Interviewer: The target is a Knr4/Smi1-like domain-containing protein from Bacteroides.

Target sequence: MEYLKLIEDKEGFVHWDGATEQEIEYAEQELGISFPLQYKTFLSQCGMCNWSDVCISGIAKDSEIISYPIIELTKEIQKQFQLSMDWIVLSYEVGEYLILYKIPVGNNLKDSSIWGDDVYWEDDTPHMSKPVKLYDSFMDYFKEFLKYSETES

Starting minibinder: SLEKIIEAIIKKILEKGIAGFVINDLYFALILAGKNKDSEKAQKQKLSIIKEISELRKAIKAKGLPAKVKKEEVAPEIEEILEKILELKNQ

Designer: Every structure and binding outcome here is computed, not measured.

Interviewer: Binder Y27 rests against target L73, Y92 and V94, while binder L86 makes no lasting contact. Would Y27R with L86M change binding?

Designer: Yes, predicted binding is far weaker, with no reliable pose. Arginine probably suits that hydrophobic patch poorly.

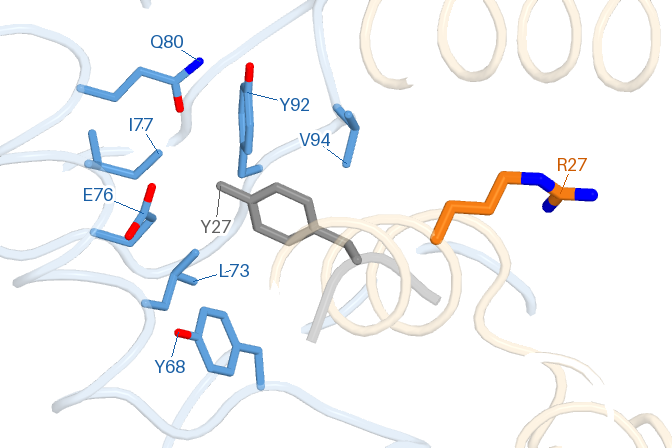
Y27R near target L73, Y92 and V94, with the old side chain gray, the new orange and target residues blue. In every panel, a dashed line is a polar contact in that particular model; the text goes by what most predictions agree on, which may be fewer bonds.

Interviewer: Besides Y27's patch, binder F28 touches target I66 and P69, and binder I31 meets target E76. Are Y27V, F28M and I31N tolerated?

Designer: No, predicted affinity drops sharply. No convincing pose emerges, perhaps because helix 2 loses hydrophobic bulk.

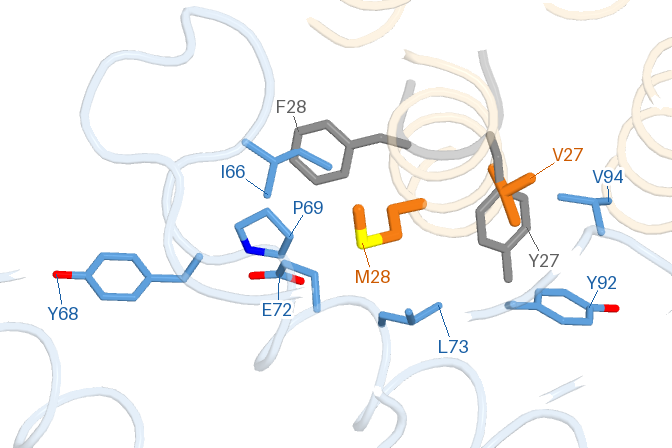
Y27V and F28M near target I66, P69, L73 and Y92.

Interviewer: Binder S54 hydrogen-bonds to target V94's backbone. Is S54M, with I31R beside target E76, an improvement?

Designer: Yes, a large predicted one, making this the working design. Methionine lies against target G95 and W121, and arginine against L73 and E76. Added burial may explain it.

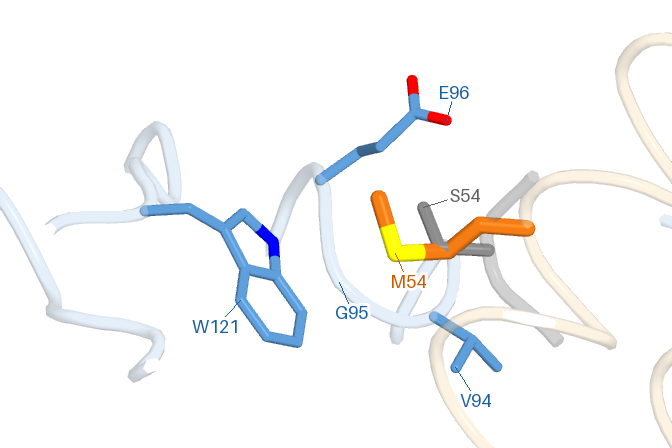
S54M near target G95 and W121.

Interviewer: Binder F21 touches target V14 and N50 through S52, binder L47 touches target P126, and binder K61 is free. Is binding gained or reduced with F21Y, L47A and K61R?

Designer: Greatly reduced, in the prediction. Tyrosine meets target V14, W16 and N50, and arginine pairs with D53, but alanine loses P126, a plausible cost.

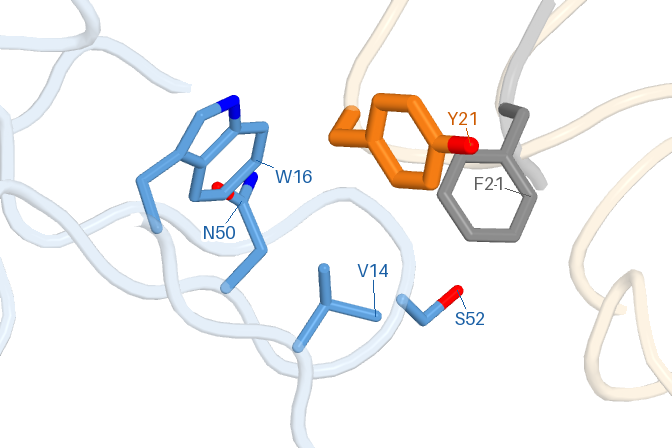
F21Y near target V14, W16 and N50, with the old binder overlaid on the new pose.

Interviewer: Binder M54 contacts target G95 and W121; binder K61 and E83 lack steady partners. Do M54K, K61R and E83K leave binding unchanged?

Designer: No, modelled binding plunges, leaving no trustworthy pose. Burying a charge in methionine's place may be costly.

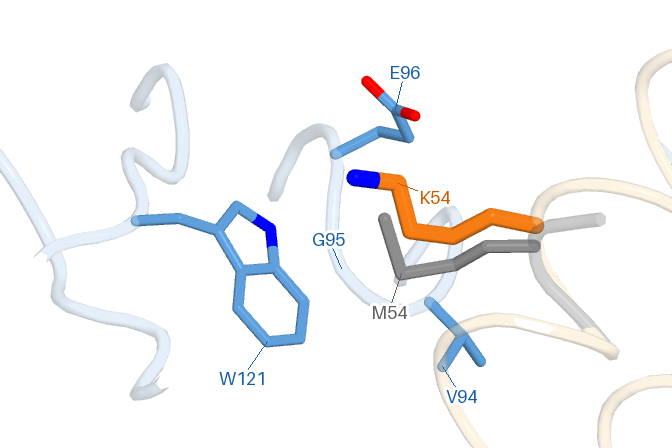
M54K near target G95 and W121.

Interviewer: Binder I5, N24 and D38 engage target S67, D53's backbone and K79, respectively. Do I5W, N24I and D38Q hurt?

Designer: Yes, predicted binding suffers badly. Tryptophan hydrogen-bonds to target S67, but the pose shifts. Losing the backbone hydrogen bond and the K79 salt bridge probably contributes.

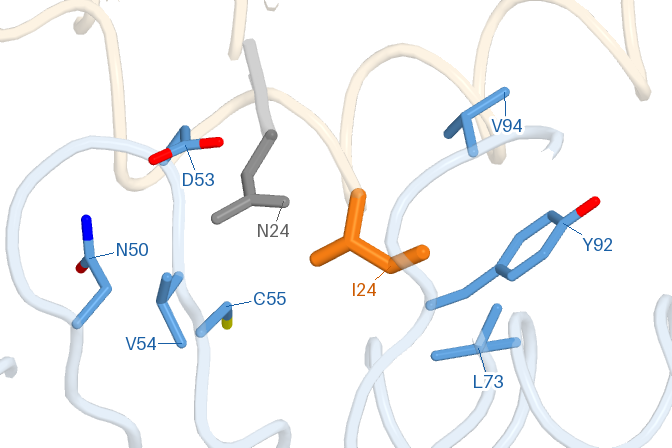
N24I near target D53, Y92 and V94.

Interviewer: Binder I5 touches target S67, binder I18 is free, and binder R31 meets target L73 and E76. Would I5K, I18D and R31I alter binding?

Designer: Yes, predicted binding is stronger, and this mutant becomes the working design. The restored isoleucine covers target E72, L73 and E76, while the new charges find no steady partners. The contacts don't reveal which edit helps.

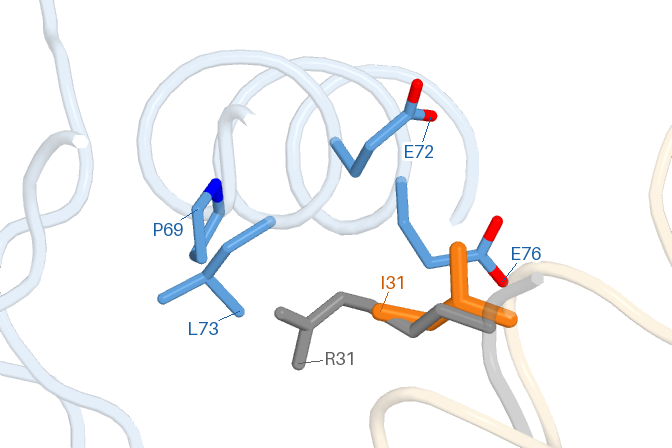
R31I near target E72, L73 and E76.

Interviewer: Binder K46 grazes target E76, and binder L47 meets target P126. Are K46D and L47V tolerated?

Designer: No, much predicted affinity is lost. Valine touches target W121 instead of P126, and aspartate makes no lasting contact. Shorter reach or repulsion from target E76 could be responsible.

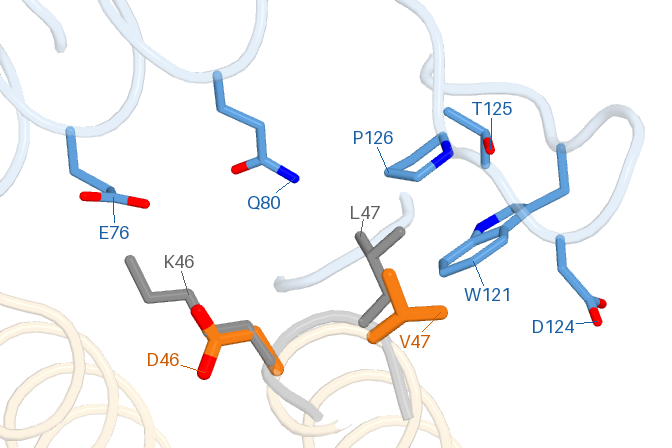
L47V and K46D near target E76, W121 and P126.

Interviewer: Binder A19 is free, binder F21 touches target V14, N50 and S52, and binder L65 meets target E152. Do A19G, F21Q and L65I improve on the working design?

Designer: No, they're predicted roughly equal and aren't kept. Glutamine only brushes that patch, and isoleucine retains target E152. New contacts elsewhere with target S52 and D53 may compensate.

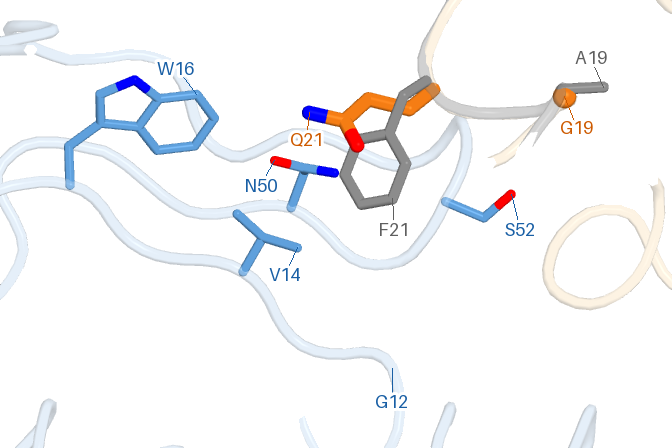
F21Q and A19G near target V14, N50 and S52.

Interviewer: Binder F28 now touches target S67, P69 and E72. Is binding gained or reduced with F28I, plus L47G at target P126 and M54L at target G95 and W121?

Designer: Predicted binding is sharply reduced. Isoleucine keeps only target P69, glycine loses contact, and leucine moves to target E96. Thinner hydrophobic coverage is the likely cause.

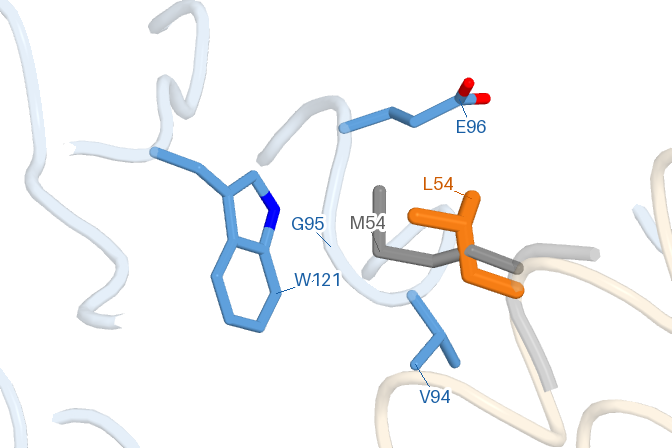
M54L near target G95, E96 and W121.

Interviewer: Binder G20 skims target S52 and D53. Binder K35 and K51 form salt bridges with target E72 and D124, respectively. Do G20Q, K35R and K51N leave binding unchanged?

Designer: Yes, predicted binding is similar, so the working design stays. Glutamine meets target S52, arginine keeps E72, and asparagine touches W121 without the D124 bridge, suggesting that bridge is dispensable.

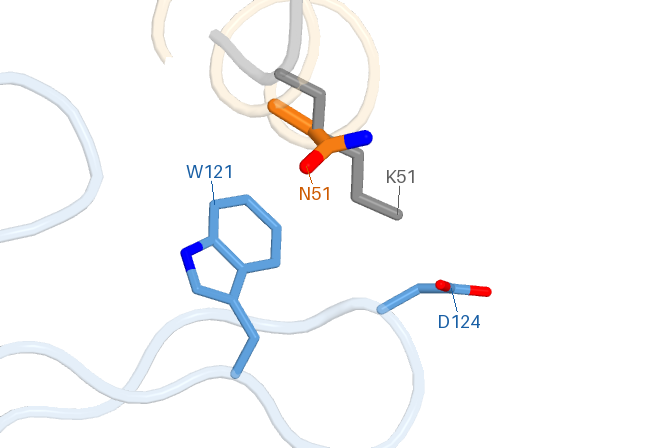
K51N near target W121 and D124.

Interviewer: Binder Y27 occupies its hydrophobic patch, binder D38 pairs with target K79, and binder R57 with target D53 and E93. Do Y27W, D38Q and R57N hurt?

Designer: Yes, computed binding weakens. Tryptophan keeps the patch and adds target E76, but those salt bridges disappear, which may outweigh it.

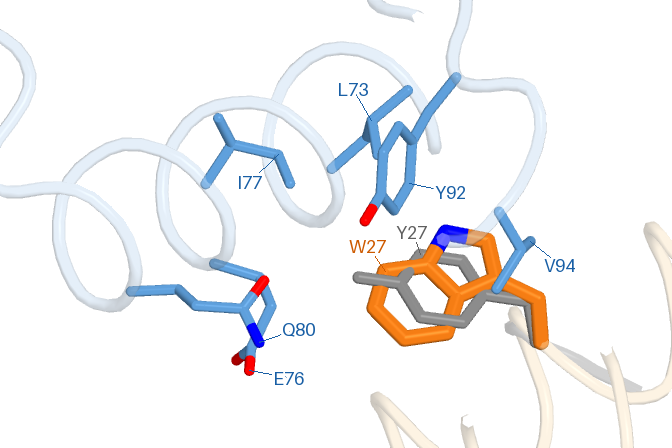
Y27W near target L73, E76, Y92 and V94.

Interviewer: Binder I23 touches target D53, binder K46 grazes target E76, and binder P66 skims target S52 and D53. Would I23F, K46T and P66N change binding?

Designer: Yes, it's predicted weaker. Phenylalanine and asparagine both contact target D53, but binder N24 loses its hydrogen bond there, possibly through crowding.

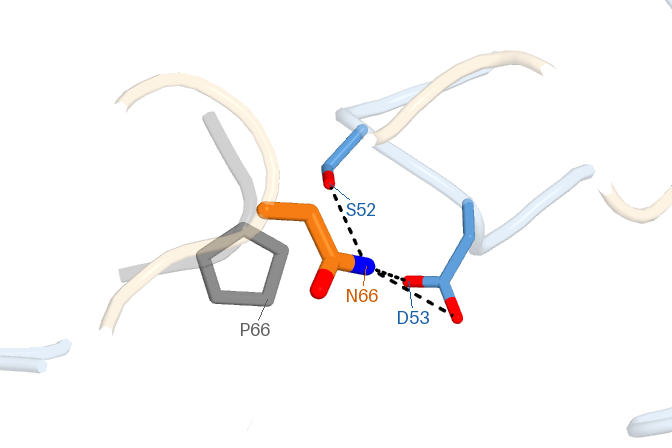
P66N near target S52 and D53.

Interviewer: Binder K35, L47 and K51 engage target E72, P126 and D124, respectively. Are K35Q, L47F and K51R tolerated?

Designer: Yes, with predicted affinity essentially unchanged, so they aren't adopted. Glutamine hydrogen-bonds to target E72, arginine retains D124, and phenylalanine spans Q80, W121, T125 and P126. Losses elsewhere may offset that wider coverage.

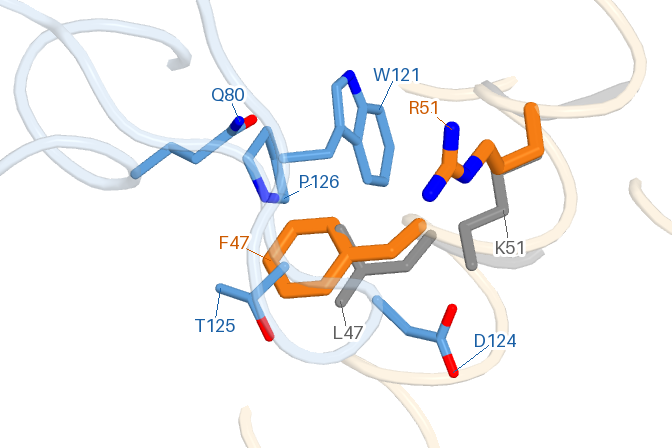
L47F and K51R near target W121, D124 and P126.

Interviewer: Binder K35 pairs with target E72, and binder I53 touches target V94. Is K35R with I53H an improvement?

Designer: No, predicted binding is about equal, and the working design stands. Both contacts persist, which probably explains the tie.

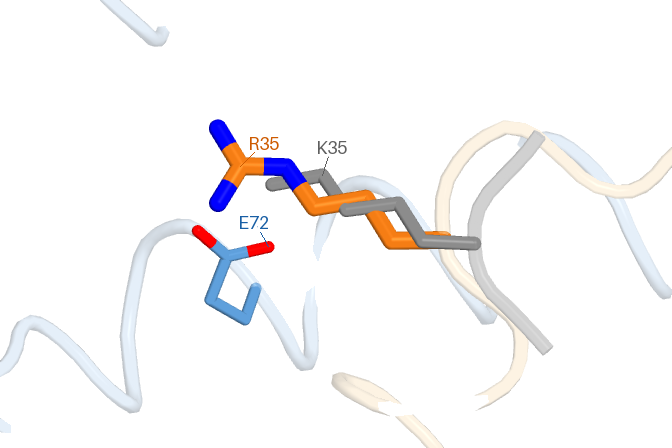
K35R near target E72.

Interviewer: Which design is best overall?

Designer: The one carrying I5K, I18D and S54M. It's predicted to bind far better than the start, with a confidently modelled interface.

Its sequence: SLEKKIEAIIKKILEKGDAGFVINDLYFALILAGKNKDSEKAQKQKLSIIKEIMELRKAIKAKGLPAKVKKEEVAPEIEEILEKILELKNQ

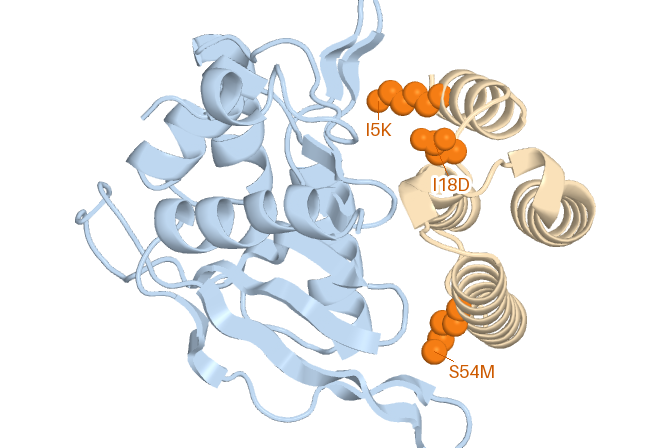
The final complex, with the target pale blue, the binder pale orange and changed side chains as orange spheres.

Interviewer: What does this target want from a binder?

Designer: Because the edits come in groups, individual roles are inferred. The predictions favor a hydrophobic center: binder Y27 on target L73, Y92 and V94, binder F28 and I31 along target P69 to E76, and binder M54 on target G95 and W121. Binder position 47 seems to need leucine's or phenylalanine's reach to target P126.

Around that center, they favor polar partners: binder N24 for target D53's backbone, acidic binder D38 for target K79, and basic binder R57 for target D53 and E93. Binder positions 35, 51 and 53 accept some variation.

They disfavor mutants that put positive charge at binder 27 or 54, shrink 27, 28 or 47, or strip away those polar partners.